# Designing a minibinder for a bacterial DUF721 protein

## The starting design

The starting design is a 74-residue minibinder that lays a strand alongside a strand of its target, a bacterial DUF721 domain-containing protein, and rests a helix against a neighbouring target helix. All structures and outcomes here are computed predictions, untested by experiment.

Target sequence: MPSTLPAVGLYAEQKRLSQATLARWRSWPTTDQQALLTVAQELRLGENHLRDFLDWLEEIVLRDGGSIAAVLQQPAVRRALKLGRSRNDKLKAVKDALRRLRYPEIARLEHELQTCVKALALGPQVRVAFPPAFEGDEVTLEVRVKSAKDLDAVVSRIRQRLTDGTFQRLFELLDEA

Starting binder: MSLDELAAIFAAHGLRVRRDPRPSVSRGKPSSSSVRFVVSPDGTLHLLEYHGRDGRSYPLEFEARDRRRARRRR

This is the structural model for those sequences.
């Protein structure tokens, strides 16, 4: 079948993309259009997913600079495209990789907070819970105890970690969020 | 663990358990009891509740002694 449309236009016709989605995609530099086309063909992106990718990629570039083509070449995105056996596994992995690129401070914060929790060394009966969406400056400790002696030991340990400054880094991280 | 034992532990740590004005005195058996704390950036512990073996929850309050001293020294 002959086509007079650019490759992006042909894909849009095959997937019945909305005119708004196609126009938005076509507004990009040609290199960026092609980079996304390659990913879209591999993942067989339809309208809803493609719209999401447009939103996410534009957001990353607006914040960090560079090009959409460069974002799609990031190691995390390339690894996601090679991961798993199914298209759905790759799609999920690529979405997760782009989410981490969109929210790098949250991903870093989660890692650093977990490191701080390990340093507290409060023991297996203590669970540490952070504020929802890390919005807030207080931390909840849930403690299962079998006796007054167990509770006394845990309270002593918590107060020691407050006194020796081990909690301080954790609160600094929550304040930076 | 009994409420009296809990109060003694918290008093030893400079914390206060509010007397339980509503529920009857209970005798908790050791095991499955839990305590929830909130830790504030100023280092203050706030006890939220004690779940006893009697199935009751006791709202608790801490005295923020160390916060008051730290604020005065700034």
């Amino acid at each position: 079948m002959p086509s007079t449309l650019p490759a992006v236009g042909l894909y849009a016709e095959q997937k019945r993309l909305s005119q708004a989605t196609l126009a938005r995609w076509r507004s990009w530099p040609t290199t960026d259009q092609q980079a996304l086309l390659t990913v879209a063909q591999e993942l067989r992106l339809g309208e809803n997913h493609l719209r999401d990718f447009l939103d996410w990629l534009e957001e990353i570039v607006l914040r960090d600079g560079g090009s959409i083509a460069a974002v799609l070449q990031q190691p995390a995105v390339r690894r996601a495209l090679k991961l798993g056996r199914s298209r759905n596994d790759k799609l999920k992995a690529v979405k997760d990789a782009l989410r981490r690129l969109r929210y790098p401070e949250i991903a870093r914060l989660e890692h650093e907070l977990q490191t701080c929790v390990k340093a507290l060394a409060l023991g297996p009966q203590v669970r540490v819970a952070f504020p929802p969406a890390f919005e807030g400056d207080e931390v909840t400790l849930e403690v299962r105890v079998k006796s007054a002696k167990d509770l006394d030991a845990v309270v002593s340990r918590i107060r020691q970690r407050l006194t020796d400054g081990t909690f301080q880094r954790l609160f600094e991280l929550l304040d930076e969020a | 663990m009994s409420l009296d034992e809990l109060a003694a532990i918290f008093a030893a740590h400079g914390l206060r358990v509010r007397r339980d004005p509503r529920p009857s005195v209970s005798r908790g058996k050791p095991s499955s009891s839990s305590v929830r704390f909130v830790v504030s950036p100023d280092g203050t512990l706030h006890l939220l509740e004690y779940h006893g073996r009697d199935g009751r929850s006791y709202p608790l309050e801490f005295e923020a002694r160390d916060r008051r001293r730290a604020r005065r020294r700034r």

Binder residues Ser33, Val35, Phe37 and Val39 form backbone hydrogen bonds with target residues Val145, Val143, Leu141 and Val139, respectively. The side chains of the binder's Val35, Phe37 and Val39 lie on a hydrophobic target surface running from Leu151 to Phe171. From the binder's first helix, Ile9, Phe10 and His13 meet the target helix between Ala148 and Arg159.

Each design is made from, and compared with, the best design so far. Substitutions always refer to the binder.

## Ser34Pro

Ser34Pro lowers predicted affinity. Position 34 lies at the start of the binder's pairing strand, where serine and proline alike only graze the target's Val143 and Arg144. The loss appears next door: binder Ser33 gives up its backbone hydrogen bond to target Val145. Proline's ring restricts the backbone, which probably disturbs this end of the pairing.

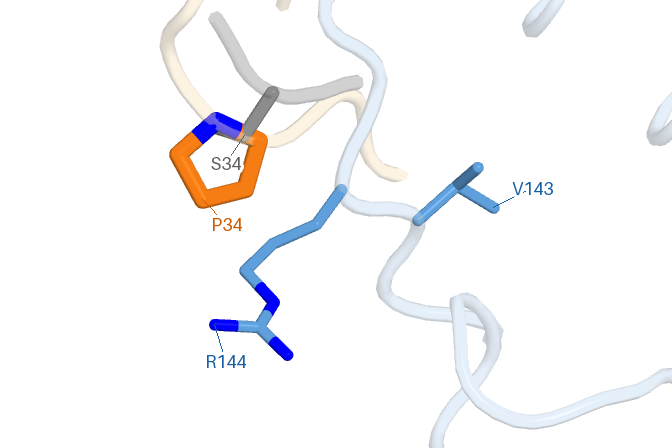
Ser34Pro beside target Val143 and Arg144, with the old side chain in gray, the new one in orange and target residues in blue. In every panel, a dashed line is a polar contact in that particular model; the text goes by what most predictions agree on, which may be fewer bonds.

## Ser32Val

With Ser32Val, predicted affinity is essentially unchanged. The loop serine brushes the target's Arg144 and Val145, and valine brushes only Val145. Elsewhere, binder Val39 gains contact with target Leu162, while binder Val35 loses target Leu151. Position 32 seems too peripheral for a hydrophobic side chain to help, so serine stays.

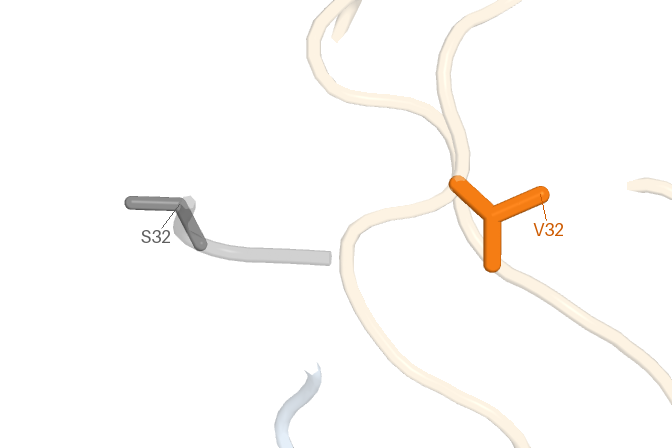
Ser32Val, with the old binder laid onto the new pose and no target residue near enough to draw.

## Ser33Pro and Ser34Pro

Together, Ser33Pro and Ser34Pro give lower predicted affinity. Pro33 lacks serine's backbone hydrogen bond to target Val145, and Pro34 has no lasting target contact. The binder also loses the His13 hydrogen bond to target Ser156 and the Val35 contact with target Leu151. Proline has no backbone NH to donate, making it an awkward choice for strand pairing. However, Ser34Pro is unfavorable alone, so the cost of Pro33 is uncertain.

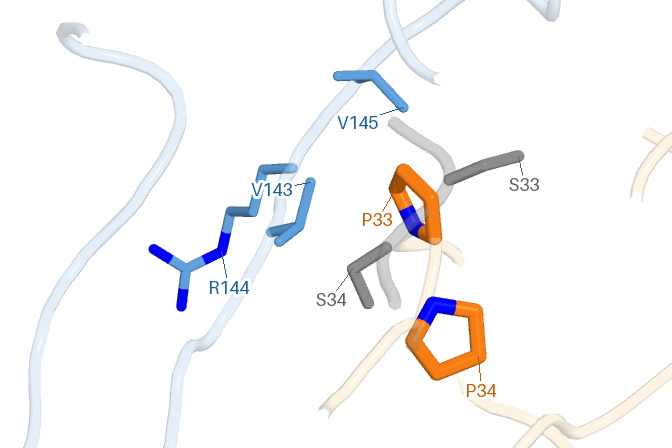
Ser33Pro and Ser34Pro with target Val143, Arg144 and Val145.

## Gly43Leu

Predicted affinity is much lower with Gly43Leu. The glycine, at the start of the binder's second strand, sits just within reach of target Leu162. A leucine might seem a natural partner for that residue, yet the complex can no longer be modelled with confidence. There may be no room for a side chain, or the chain may need glycine's flexibility as it turns.

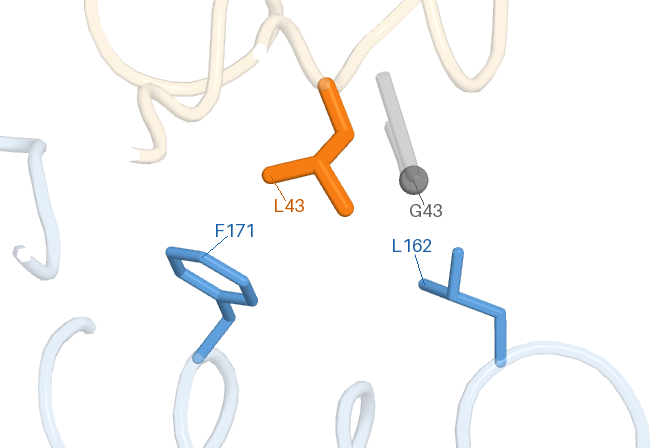
Gly43Leu with target Leu162 and Phe171.

## Leu15Arg

Leu15Arg leaves predicted affinity about where it was. This loop leucine makes only glancing contact with target Arg159, and the new arginine holds no consistent contact, perhaps because like charges keep apart. Binder Arg36 and Val39 pick up contacts with target Thr140 and Leu162, respectively, without net benefit. The substitution is not kept.

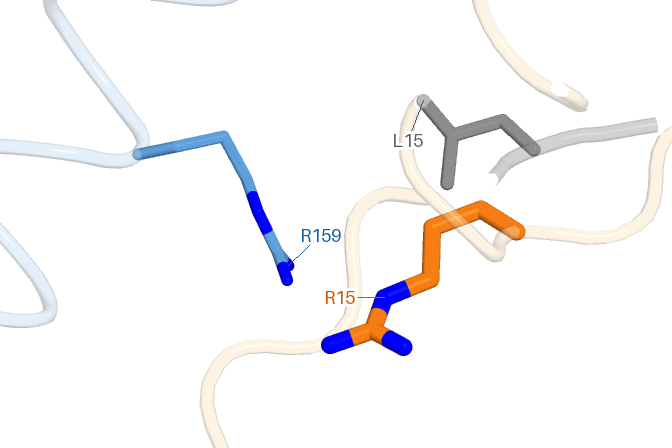
Leu15Arg with target Arg159.

## Leu15Tyr and Phe37Glu

Combining Leu15Tyr with Phe37Glu lowers predicted affinity. The binder has no reliable placement, so its new contacts cannot be read. Phe37, in the middle of the pairing strand, had rested on the target's Leu141, Val143 and Ile158. Burying a charged glutamate there would cost it its surrounding water, a plausible explanation, although this design alone cannot separate the two substitutions.

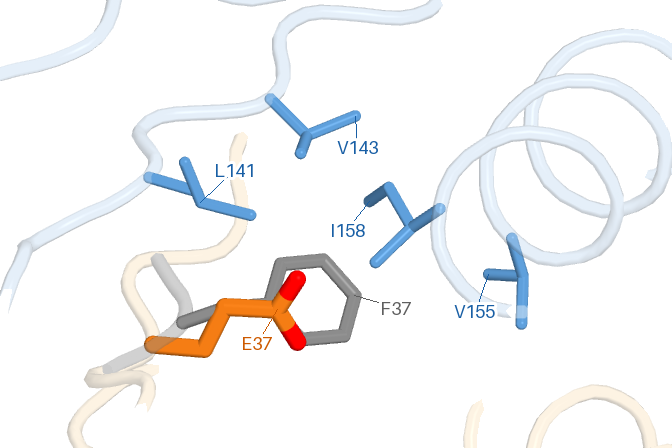
Phe37Glu with target Leu141, Val143, Val155 and Ile158.

## Gly43Met

Gly43Met sharply lowers predicted affinity. As with leucine, glycine's light touch on target Leu162 gives way to a complex with no dependable arrangement. Methionine is unbranched and more flexible, so the similar outcome suggests that the problem is bulk, or the loss of glycine's backbone freedom, rather than one particular shape.

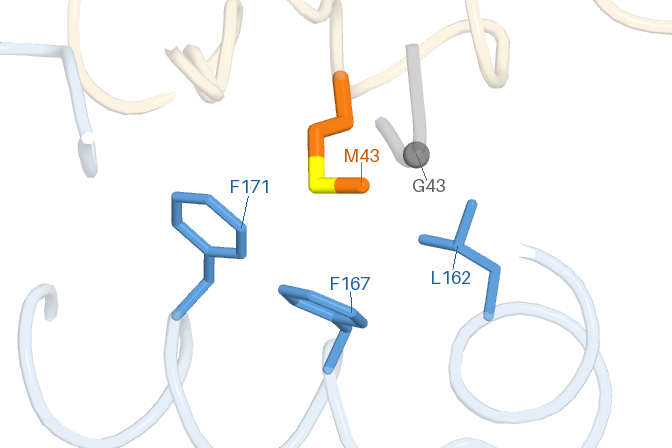
Gly43Met with target Leu162, Phe167 and Phe171.

## Val35Thr

Val35Thr brings much lower predicted affinity. The strand valine pairs with target Val143 through its backbone and leans on target Leu151 with its side chain; with threonine, the binder's position becomes uncertain. Threonine has nearly the same shape but exchanges a methyl group for a hydroxyl, so polarity on this hydrophobic face is the likely difficulty.

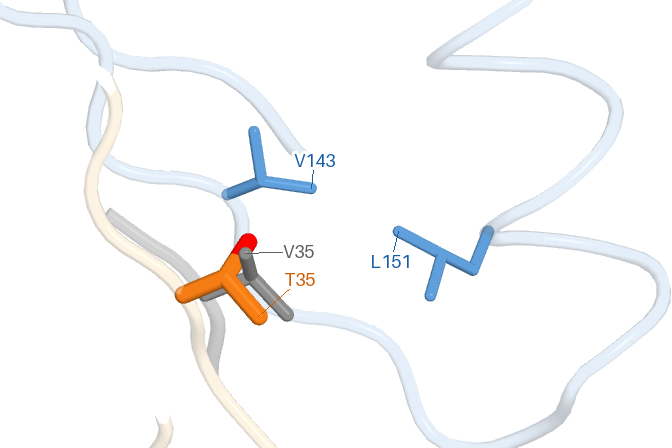
Val35Thr with target Val143 and Leu151.

## Ile9Thr and Ser33Trp

The design carrying Ile9Thr and Ser33Trp has lower predicted affinity. In the helix, Thr9 keeps the target's Leu151 and Asp152 but loses Ala148. In the loop, Trp33 preserves the backbone bond to target Val145 while adding no packing. Binder Arg67 gains a salt bridge to target Glu138, and binder Val35 loses target Leu151. A hydroxyl at position 9 may suit this largely nonpolar patch poorly, but either substitution could be responsible.

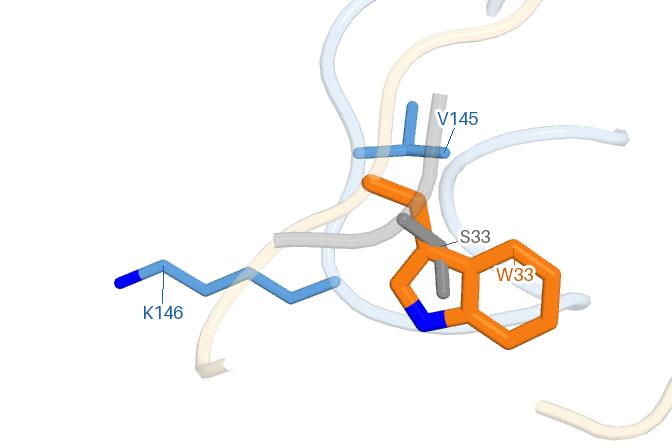
Ser33Trp with target Val145 and Lys146.

## Val39Met and Ser40Trp

Val39Met with Ser40Trp makes little difference to predicted affinity. At the far end of the pairing strand, Met39 keeps the backbone bond to target Val139 and the contacts with Phe167 and Phe171, while trading Leu141 for Leu162. Trp40 replaces serine's hydrogen bond to target Glu138 with packing against Asp137 and Glu138.

Elsewhere, binder Leu15 settles against target Arg159, but His13 loses its bond to target Ser156 and Val35 its contact with target Leu151. Gains and losses may cancel, and the starting design remains the best design so far.

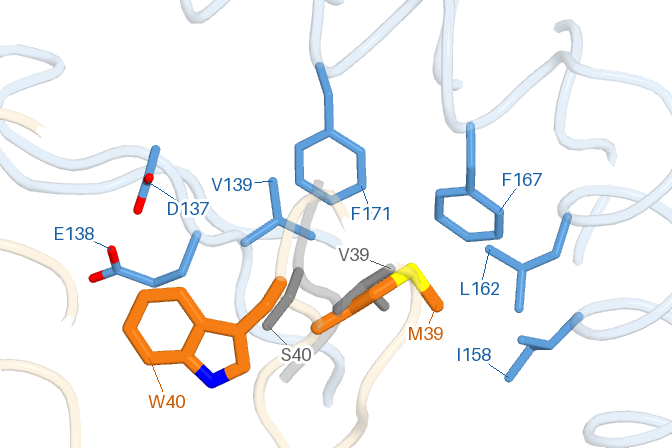
Val39Met and Ser40Trp with target Asp137, Glu138, Val139, Ile158, Leu162, Phe167 and Phe171.

## Leu15Tyr and Phe37Leu

Predicted affinity is higher with Leu15Tyr and Phe37Leu. Tyr15 lies against target Arg159, which leucine only skimmed, and an aromatic ring suits arginine's flat, charged end. Leu37 keeps the backbone bond to target Leu141 but gives up phenylalanine's side-chain packing. Binder Arg36 gains contact with target Thr140, while His13 loses its bond to target Ser156.

Neither substitution is tested alone, so the credit cannot be divided. The earlier Tyr15 design differs only in having Glu37, however, so leucine is favored over glutamate there, probably because it is nonpolar. Both substitutions are carried forward in the new best design so far.

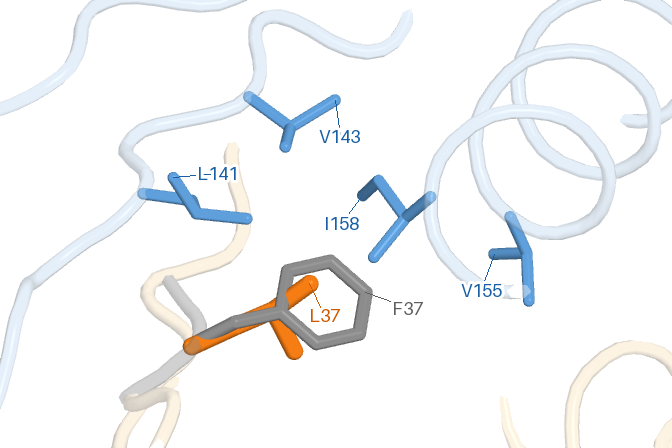
Phe37Leu with target Leu141, Val143, Val155 and Ile158.

## Val39Arg

Val39Arg makes predicted affinity much lower. Valine nestles among the target's Leu141, Phe167 and Phe171, whereas arginine yields no trustworthy model of the complex. Methionine was tolerated here alongside Trp40, which suggests that charge, more than length alone, is the obstacle in this hydrophobic site.

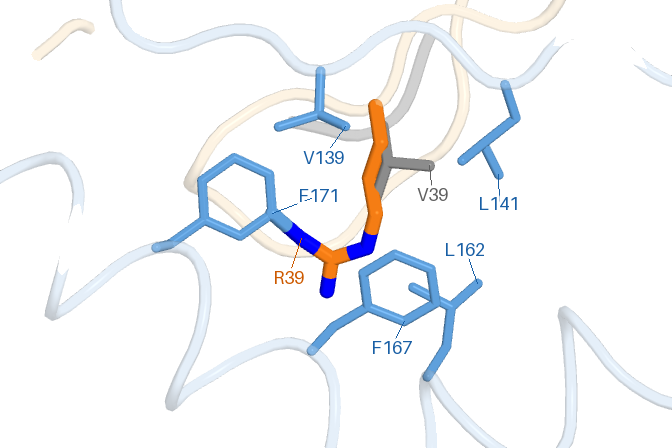
Val39Arg with target Val139, Leu141, Leu162, Phe167 and Phe171.

## Met1Val and His13Thr

With Met1Val and His13Thr, predicted affinity is far lower. At the binder's N-terminus, the shorter Val1 keeps target Val145 and gains Ser147, but no longer reaches Ala148 or Leu151. In the helix, Thr13 retains its packing and backbone hydrogen bond with target Arg159, but loses histidine's bond to Asp152 and its packing on Val155 and Ser156.

New contacts from binder Glu5 to target Ala148 and from binder Val39 to target Leu162 do not compensate. Both replacements appear too short to cover the target helix, though their separate costs are unknown.

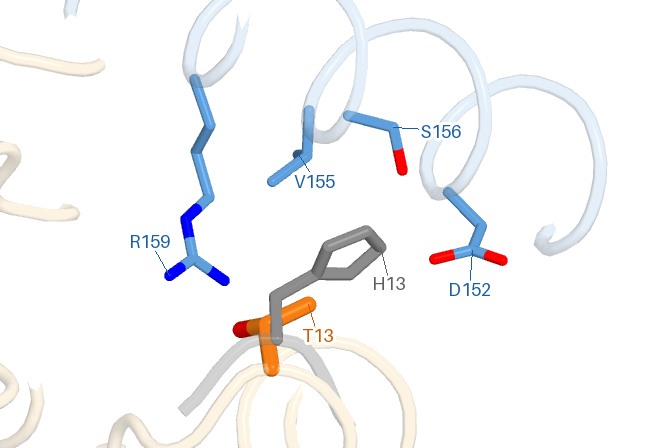
His13Thr with target Asp152, Val155, Ser156 and Arg159.

## Ile9Val

Ile9Val gives higher predicted affinity. Valine is one carbon smaller yet touches the same target residues: Ala148, Leu151 and Asp152. Binder Phe10 now also reaches target Leu151, and binder Val39 reaches target Leu162. The smaller side chain may let the helices fit together more snugly while, unlike threonine, keeping the contact nonpolar. Val9 joins Tyr15 and Leu37 in the best design so far.

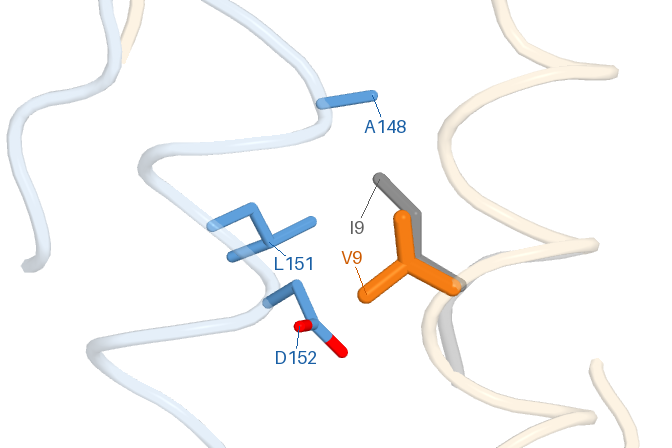
Ile9Val with target Ala148, Leu151 and Asp152.

## Phe10Asn

Phe10Asn results in much lower predicted affinity. The helix phenylalanine covers the target's Leu151 and Val155, while the small, polar asparagine makes no persistent target contact. Binder Tyr15 also comes away from target Arg159. Although binder Met1 gains target Ser147 and binder Val35 gains target Leu151, these apparently cannot replace the ring's broad hydrophobic surface.

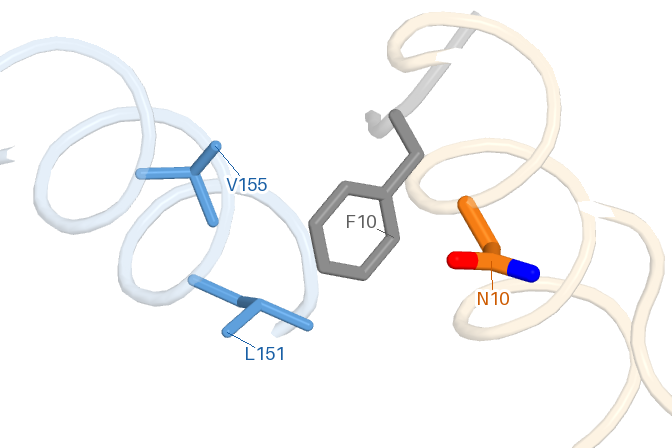
Phe10Asn with target Leu151 and Val155.

## Phe10Ile and Leu45Met

Predicted affinity is far lower with Phe10Ile and Leu45Met. Isoleucine is hydrophobic but, like asparagine, fails to stay in contact with the target. On the second strand, Leu45 by now only skims target Ile158 and Leu162, and Met45 rests on Arg159 instead. Binder Tyr15 again loses target Arg159, and Met1 again gains target Ser147. The resemblance to Phe10Asn suggests that position 10 needs reach as well as hydrophobicity, though Met45 may share the cost.

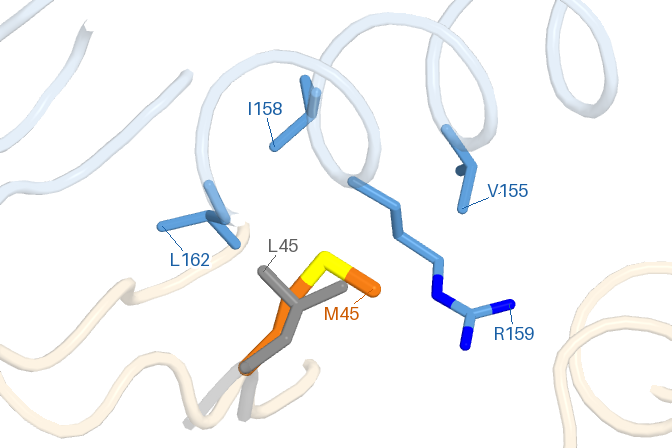
Leu45Met with target Val155, Ile158, Arg159 and Leu162.

## What this target wants from a binder

The best design overall carries Ile9Val, Leu15Tyr and Phe37Leu. Its interface is modelled with confidence, and its predicted affinity is much higher than that of the starting design.

Final binder: MSLDELAAVFAAHGYRVRRDPRPSVSRGKPSSSSVRLVVSPDGTLHLLEYHGRDGRSYPLEFEARDRRRARRRR

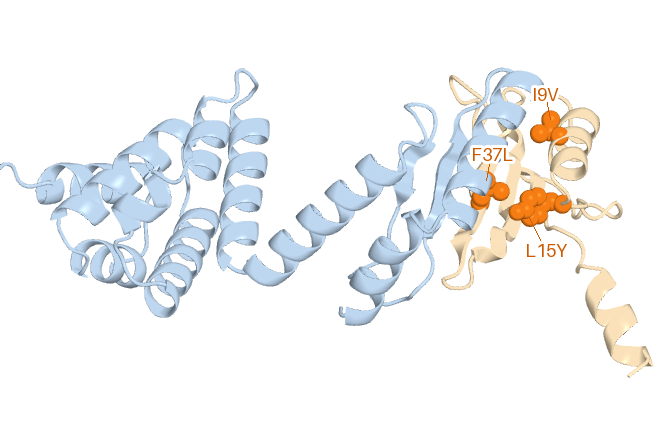
The final complex, with the target in pale blue, the binder in pale orange and side chains that differ from the start as orange spheres.

The predictions favor unbroken backbone pairing between binder positions 33, 35, 37 and 39 and the target strand from Val145 to Val139. Nonpolar side chains suit the buried face: valine at 35, leucine at 37, and valine at 39 against the target's Leu141, Leu162, Phe167 and Phe171. Polar contacts accompany them in the final design, with binder Arg36 forming a salt bridge to target Glu142 and Ser40 a hydrogen bond to target Glu138.

Along the target helix, the predictions favor a compact valine at binder position 9 and a large phenylalanine at 10, over target Leu151 and Val155. They also support keeping the reach of Met1 and the hydrogen bonding of His13, with Tyr15 against target Arg159, although the evidence for these comes from paired substitutions.

They disfavor proline at 34, polar or charged residues at 35, 37 and 39, smaller side chains at 10, and bulky replacements for Gly43.